The binder covered a patch of the putative multifunctional methyltransferase subunit TRM112, made up of the end of a helix, the loop after it, and neighbouring strands, loops and helices. The binder was an antibody Fv, numbered here sequentially along each chain. Every structure and outcome below was computed, and none was measured.

Target sequence: MRLLTHNFLKCNETQCTGGYPLTIKLDMDSQENIKIIDQDINVEFVKNVLSKVDYDVLYNTAKQFGINLLASYNSDHLEDEEFLNSVHHALFKVHIMEGSLVCPKCNISFPIKDGIPNMLTGNEK

Starting design: VH: EVQLVQSGAEVKKPGASVKVSCKASGYTFTSYRIHWVRQAPGQGLEWIGGIFPLTGVPYYRRKFQGRVTMTADTSTSTVYMELSSLRSEDTAVYYCAREELIGYLWRPSILYWGQGTLVTVSS VL: DVQVTQSPSSLSASVGDRVTITCRSSQSLEKYGGFLPISWYLHKPGKAPQLLIYDVSKRASGVPDRFSGSGSGTDFTLTISSLQPEDFATYYCLQTFLIFLTFGQGTKVEIK

Predicted complex (target, then binder):
């Protein structure tokens, strides 16, 4: 699961009003449960995605995984190669392979297996 | 000024538990991971795990999983590490330490350390 | 998982000597596009560890010029160009991968 995907995921439990952001709990049995997968930057795509993500959630989630982003940014930073590379790294290159997503409102857990979050609830399985 | 102040030395018997506190000040407590590192007599530094206080999510080295619990109290800016089922080899100085974040695409290092807490496990 | 082997385990040296300590990782720096940085620490009994070098080669604030770091791939070095009396300590390398921290075993630098 990329941090881009995490940024858009909400709790879909019927009794929950869309808990957000989901808390990432990494399985700690292997360092391979999180990966960095190299990918060439597309600057225009990064700028487009930046306009759509919840940046505060991205900032805090990146920091959870030891990745420093600017706490806030302005239009000058959209021309800053270092800033755009850091956002690209956090959004696209960091992958959670094994773990879970936990709703902060209702505590339901969604597993992440082989990099894929299973957002199915008990009613939909 | 960033400060990490730990609880005092403890003496425990085998099979007991110990809970060490680490009170942070001088920065935004929720914004930085806190790690725990120990040094047994005549041994090197050993990473135990860490916690991100904003989410309360801990990370444990596999060796310690099942025996360690890390928690954060944002109201007191304090991190706790509890180690259960103590053995004589758990005798060590325990340090809390804050991650330092420098520049973009950051590569973590540890700049700020607590003073250490001696935990002695003896019969 | 990442493992880090440090050598030598100990050494004896005199004030003014050039000292070189090596750190070898089980994982190449290049495996993750250079996101397996090495840092170096000094540790004296009764004191907290002190950061010397971060990001392979960058000196921490207030660290004297006699300390330098280098390396690439799996092999990294800390060099003390002219050993001073205050440099007798145990030295650790640390490799970080995101949230994971791996210390080397340490190198004790003793006075001859």

At the start, the heavy-chain loops gathered around target Lys63, Gln64 and Asn68, while light-chain CDR-L3 lay against a hydrophobic area that included target Ile34, Ile36 and Phe65. This design served as the first lead.

## Mutant 1

Light-chain K31Y appeared to compromise predicted binding. In CDR-L1, lysine had only grazed target Glu32, and tyrosine found no lasting partner. Losing a positive charge near that glutamate may have mattered, as may light-chain Tyr32 slipping off target Ile36.

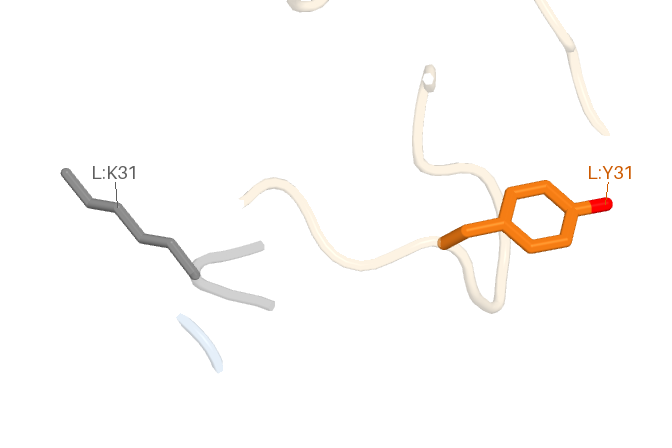
Light-chain K31Y, with the old binder laid onto the new pose and no target residue near enough to draw; close-ups show old side chains in gray, new ones in orange and target residues in blue. Throughout, dashed lines are the polar contacts of just the one model drawn; the text follows the consensus of the predictions, so the two can differ.

## Mutant 2

With heavy-chain R33D, the binder was predicted to hold the target far more loosely. This CDR-H1 arginine had hydrogen-bonded to the backbone of target Lys63 and Gln64 and rested against Phe65. The mutant could not be placed reliably. Helix ends like this one expose carbonyl oxygens, which would plausibly repel aspartate, a negative side chain with no hydrogen to donate.

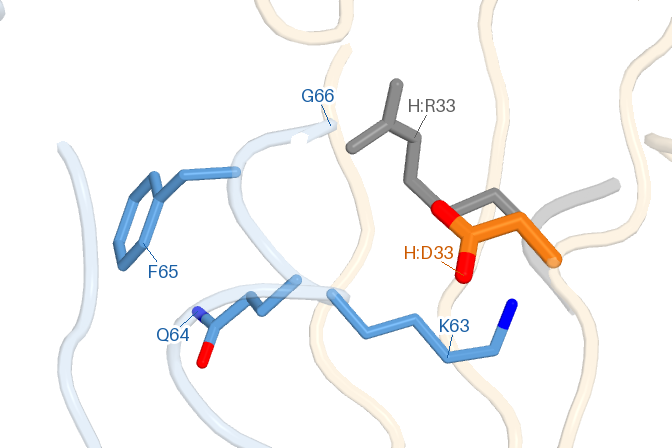
Heavy-chain R33D beside target Lys63, Gln64, Phe65 and Gly66.

## Mutant 3

The computed effect of heavy-chain Y59F was a decrease in binding. Both rings touched target Met28 from CDR-H2, but only tyrosine hydrogen-bonded to target Gln64, suggesting that its hydroxyl was useful.

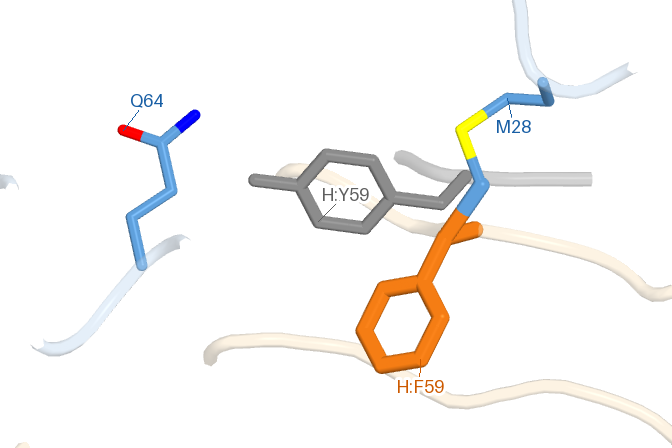
Heavy-chain Y59F with target Met28 and Gln64.

## Mutant 4

Relative to the current lead, light-chain F35Y seemed to leave modelled complex formation unaffected. Either CDR-L1 ring lay against target Ile36 and His89, and the added hydroxyl made no bond to the target. The starting design remained the lead.

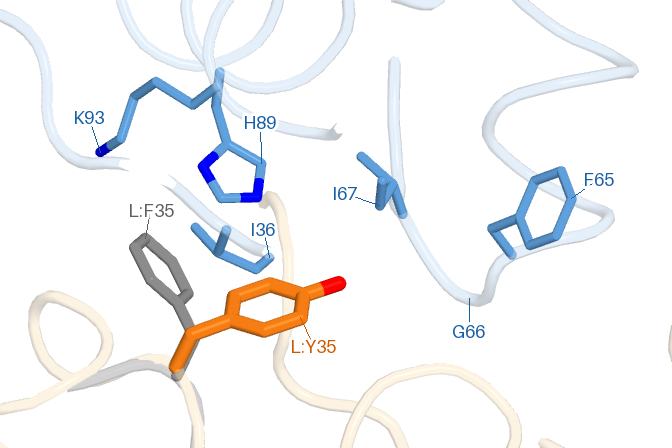
Light-chain F35Y among target residues including Ile36 and His89.

## Mutant 5

Heavy-chain R33N/I110V appeared to boost predicted binding greatly, and became the current lead. Heavy-chain Asn33 kept the hydrogen bonds to the backbone of target Lys63 and Gln64 but no longer touched Phe65. Neither residue at CDR-H3 position 110 made a lasting target contact. A compact, neutral donor may suit the helix end better than arginine or aspartate, but neither mutation was tested alone, so the credit belonged to the pair.

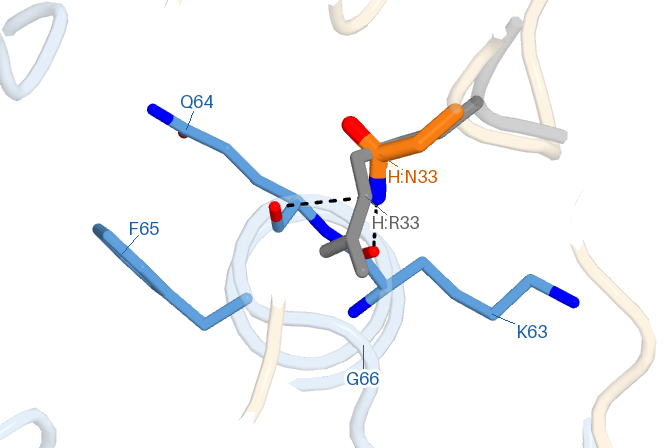
Heavy-chain R33N beside target Lys63, Gln64, Phe65 and Gly66.

## Mutant 6

With heavy-chain Y104T, the binder was expected to bind as before. In the current lead this CDR-H3 tyrosine touched only target Glu82, and threonine did likewise, so the ring seemed dispensable. The mutation was not kept.

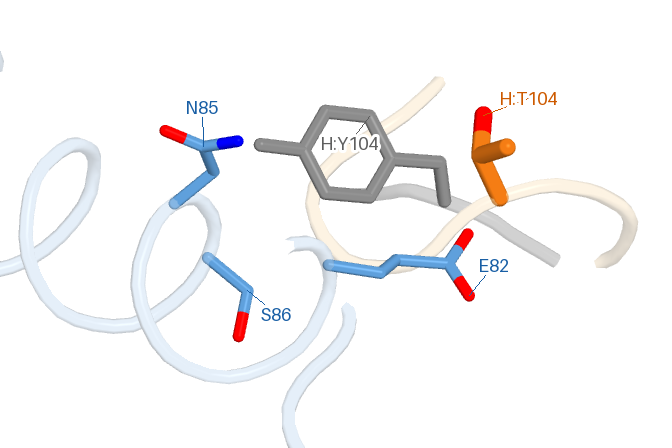
Heavy-chain Y104T near target Glu82, Asn85 and Ser86.

## Mutant 7

For heavy-chain L101F, the predicted change in binding was an increase, and the mutation was carried forward. Leucine had reached from CDR-H3 to target Lys63, Gly66 and Asn68. Phenylalanine kept those contacts and added Ile67, while heavy-chain Pro108 settled against target Gly66. A broad, flat ring probably covered the exposed backbone around this glycine more fully.

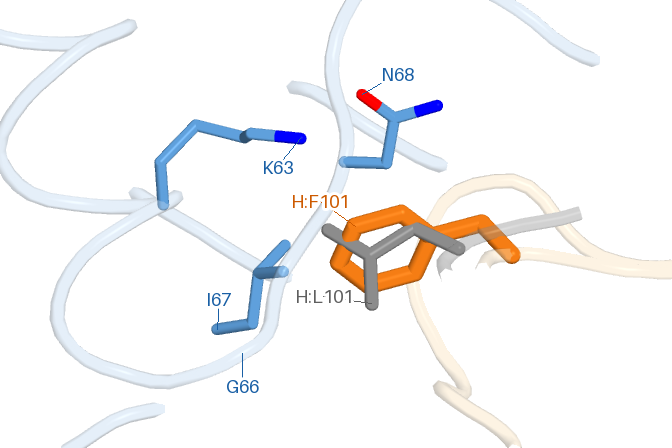
Heavy-chain L101F with target Lys63, Gly66, Ile67 and Asn68.

## Mutant 8

Against the current lead, heavy-chain L54G made little difference to predicted complex formation and was set aside. Removing this CDR-H2 side chain removed its contact with target Asn60, which apparently contributed little.

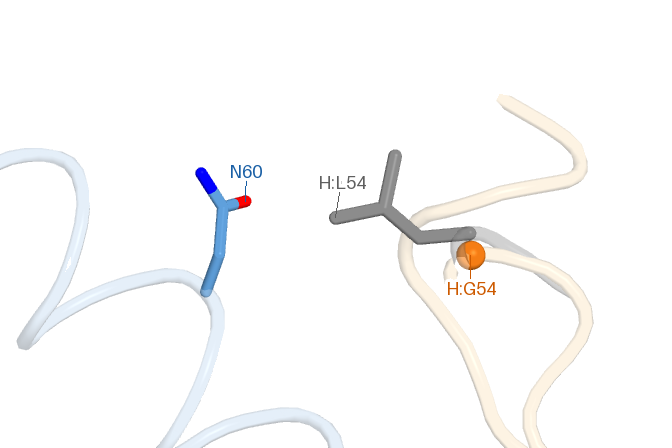
Heavy-chain L54G next to target Asn60.

## Mutant 9

Heavy-chain F101H appeared to weaken modelled binding. Histidine gained a hydrogen bond to target Lys63 but let go of Ile67, and heavy-chain Ser31 lost its backbone bond to that same lysine. The smaller, more polar ring seemed a poorer cover for the loop.

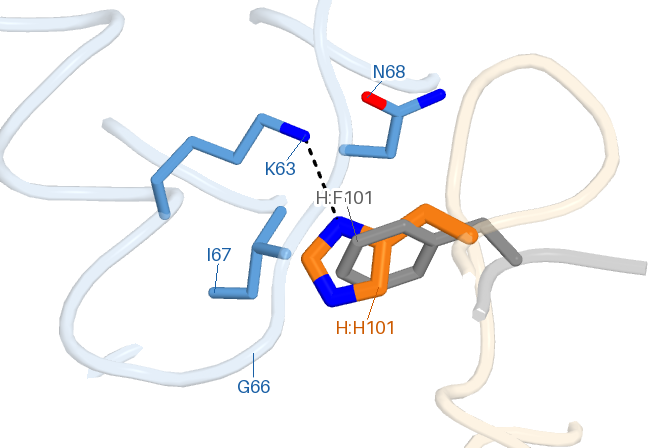
Heavy-chain F101H with target Lys63, Gly66, Ile67 and Asn68.

## Mutant 10

Carrying light-chain Y32T, the binder was predicted to bind about as tightly, and the lead stood. This tyrosine had met target Glu32 and Ile36 at the start, but had no persistent contact in the current lead. Threonine had none either.

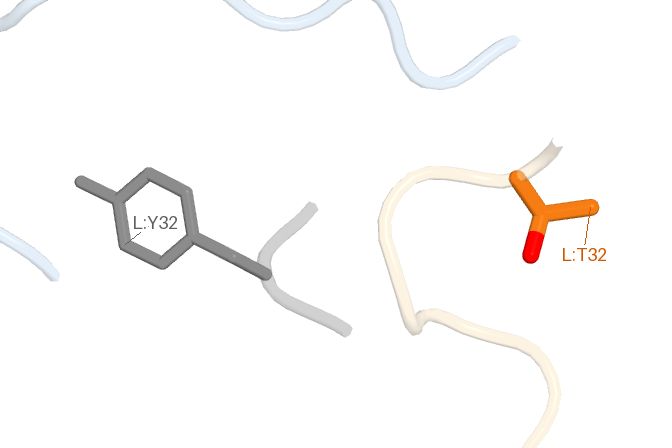
Light-chain Y32T, with the old binder laid onto the new pose and no target residue within drawing range.

## Mutant 11

The computed result of F101M/F97T, heavy-chain and light-chain respectively, was a large drop in binding. Heavy-chain Phe101 had covered the target's Gly66 loop, and light-chain Phe97 had lain on target Gln31, Ile34 and Ile36. Neither replacement held a steady contact, and the binder shifted position. Two aromatic anchors had probably gone at once, though their shares of the loss could not be separated.

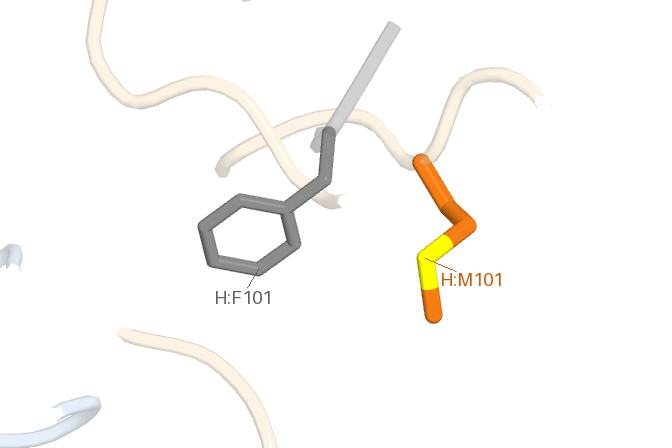
Heavy-chain F101M, with the old binder laid onto the new pose and no target residue close enough to show.

## Mutant 12

Compared with the current lead, F52L/G34Y, heavy-chain and light-chain respectively, seemed to strongly disfavor the modelled complex. Heavy-chain Phe52 had spanned target Asn60, Lys63 and Gln64, whereas leucine reached only the last two. Light-chain Tyr34 gained a contact with target Ile36, but heavy-chain Asn33 lost its bond to the backbone of target Gln64. Either the missing ring or the bulk replacing glycine could have been responsible.

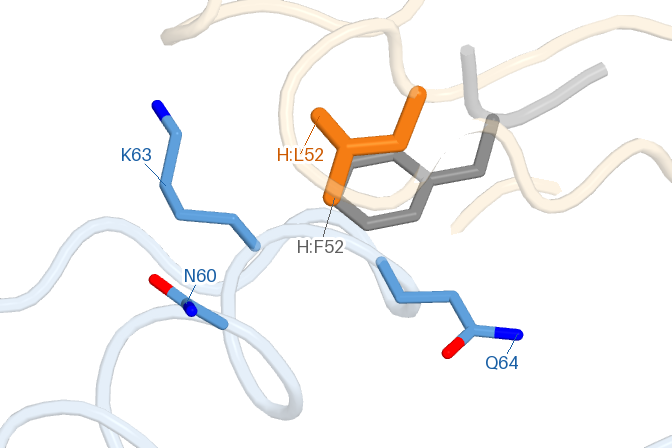
Heavy-chain F52L against target Asn60, Lys63 and Gln64.

## Mutant 13

Heavy-chain F52S appeared to compromise predicted binding severely. Serine lost target Asn60 and only brushed Lys63 and Gln64. Heavy-chain Val57 also left target Lys25, and heavy-chain Phe101 left target Lys63. This single mutation suggested that the CDR-H2 ring both covered the helix and steadied neighbouring contacts.

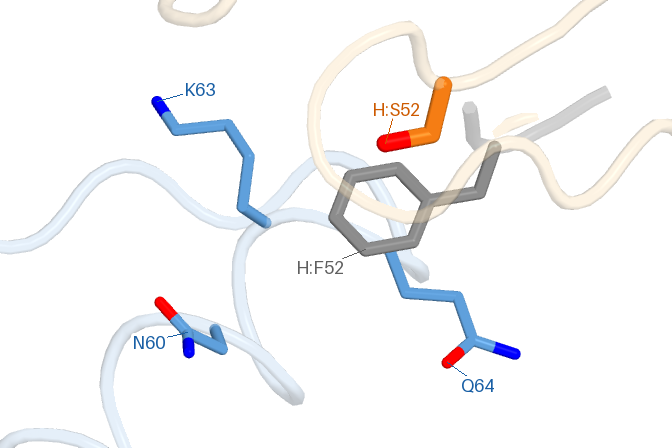
Heavy-chain F52S against target Asn60, Lys63 and Gln64.

## Mutant 14

With heavy-chain P58A in place, expected binding stayed much the same, and proline was retained. It had skimmed target Met28, while alanine skimmed Asp29, so little contact was at stake.

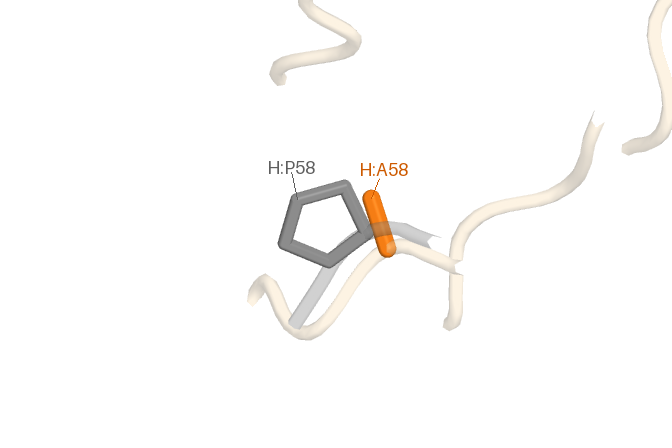
Heavy-chain P58A, with no target residue near enough to draw.

## Mutant 15

For heavy-chain F101Y, the predicted change in binding was essentially none, and the lead kept phenylalanine. Tyrosine preserved the ring's contacts and added hydrogen bonds to the backbone of target Gly66 and Ile67. These may only have repaid the cost of taking the hydroxyl out of water.

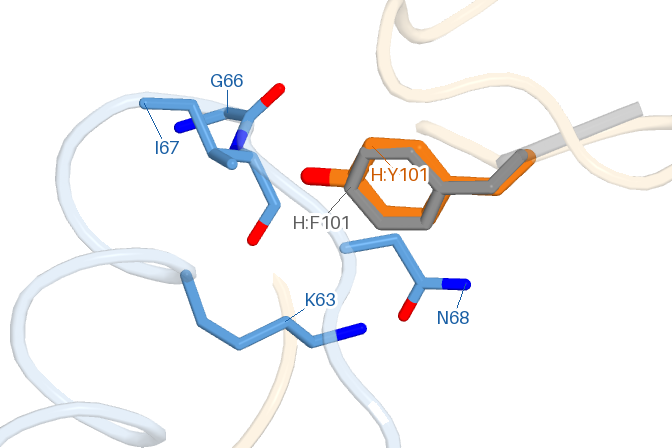
Heavy-chain F101Y with target Lys63, Gly66, Ile67 and Asn68.

## Mutant 16

Relative to the current lead, heavy-chain T55N was predicted to favor complex formation, and it was adopted. Asparagine kept threonine's contact with target Thr23, on a strand, and added a hydrogen bond to target Gln64, on the helix. The longer reach of its amide probably let this CDR-H2 position bridge the two.

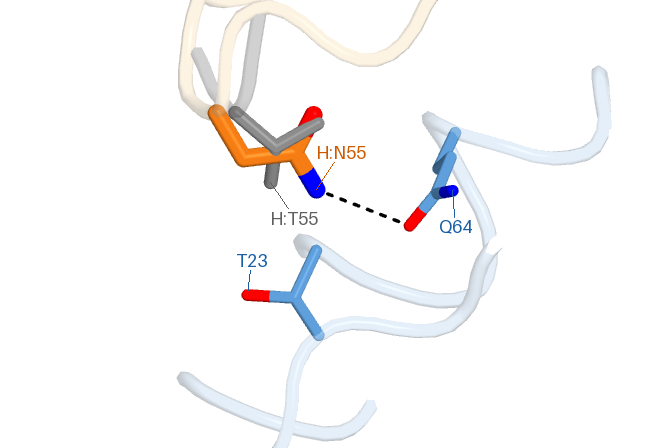
Heavy-chain T55N with target Thr23 and Gln64.

## Mutant 17

R107P/G33P, heavy-chain and light-chain respectively, appeared neutral for predicted binding and was not kept. Neither original residue had consistently engaged the target. Heavy-chain Pro107 just grazed target Gly66, and light-chain Pro33 found no partner, so any loop stiffening brought no evident benefit.

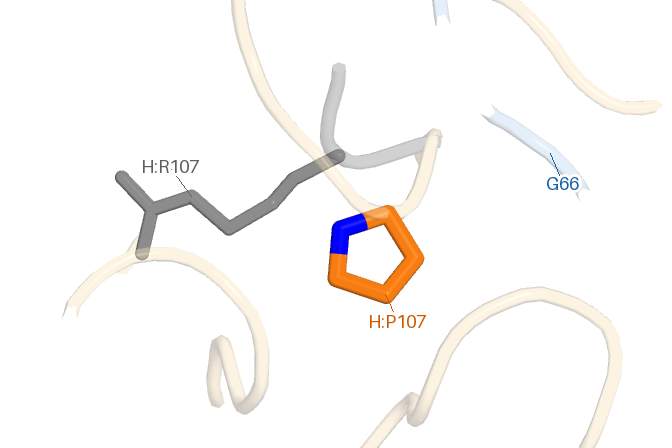
Heavy-chain R107P near target Gly66.

## The resulting design

The best design carried heavy-chain R33N/T55N/L101F/I110V and an unchanged light chain. It was predicted to bind far better than the start, with a confidently modelled interface.

Final design: VH: EVQLVQSGAEVKKPGASVKVSCKASGYTFTSYNIHWVRQAPGQGLEWIGGIFPLNGVPYYRRKFQGRVTMTADTSTSTVYMELSSLRSEDTAVYYCAREEFIGYLWRPSVLYWGQGTLVTVSS VL: DVQVTQSPSSLSASVGDRVTITCRSSQSLEKYGGFLPISWYLHKPGKAPQLLIYDVSKRASGVPDRFSGSGSGTDFTLTISSLQPEDFATYYCLQTFLIFLTFGQGTKVEIK

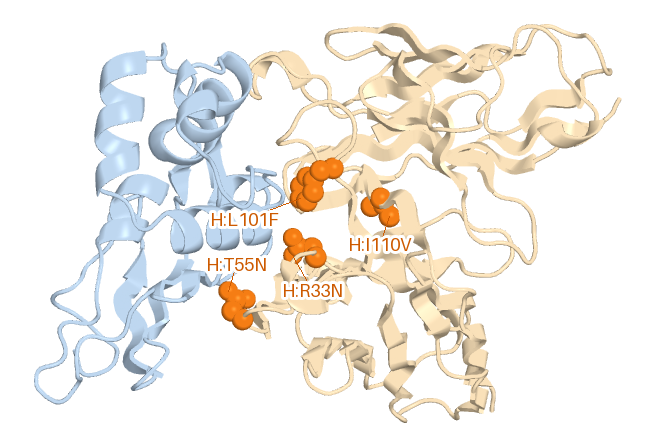
The whole final complex, with the target in pale blue, the binder in pale orange and side chains that differ from the start as orange spheres.

The predictions favored surrounding the target's helix end with aromatic rings and neutral hydrogen-bonding groups. On the heavy chain, that meant phenylalanine at 52 against the helix and phenylalanine or tyrosine at 101 over the following loop. It also meant asparagine at 33, tested only alongside Val110, facing the target backbone, and asparagine at 55 reaching target Gln64. Heavy-chain Tyr59 was preferred to phenylalanine in the starting design. Hydrophobic light-chain residues 97 to 100 covered target Ile34, Ile36, Phe65 and Ile67, although none was mutated alone.

The predictions argued against aspartate at heavy-chain 33, a small side chain at 52, histidine at 101, tyrosine in place of light-chain Lys31, and removing the heavy-chain 101 and light-chain 97 rings together. An added hydrogen bond was no guarantee of gain, and the one that accompanied an improvement left that residue's existing packing intact.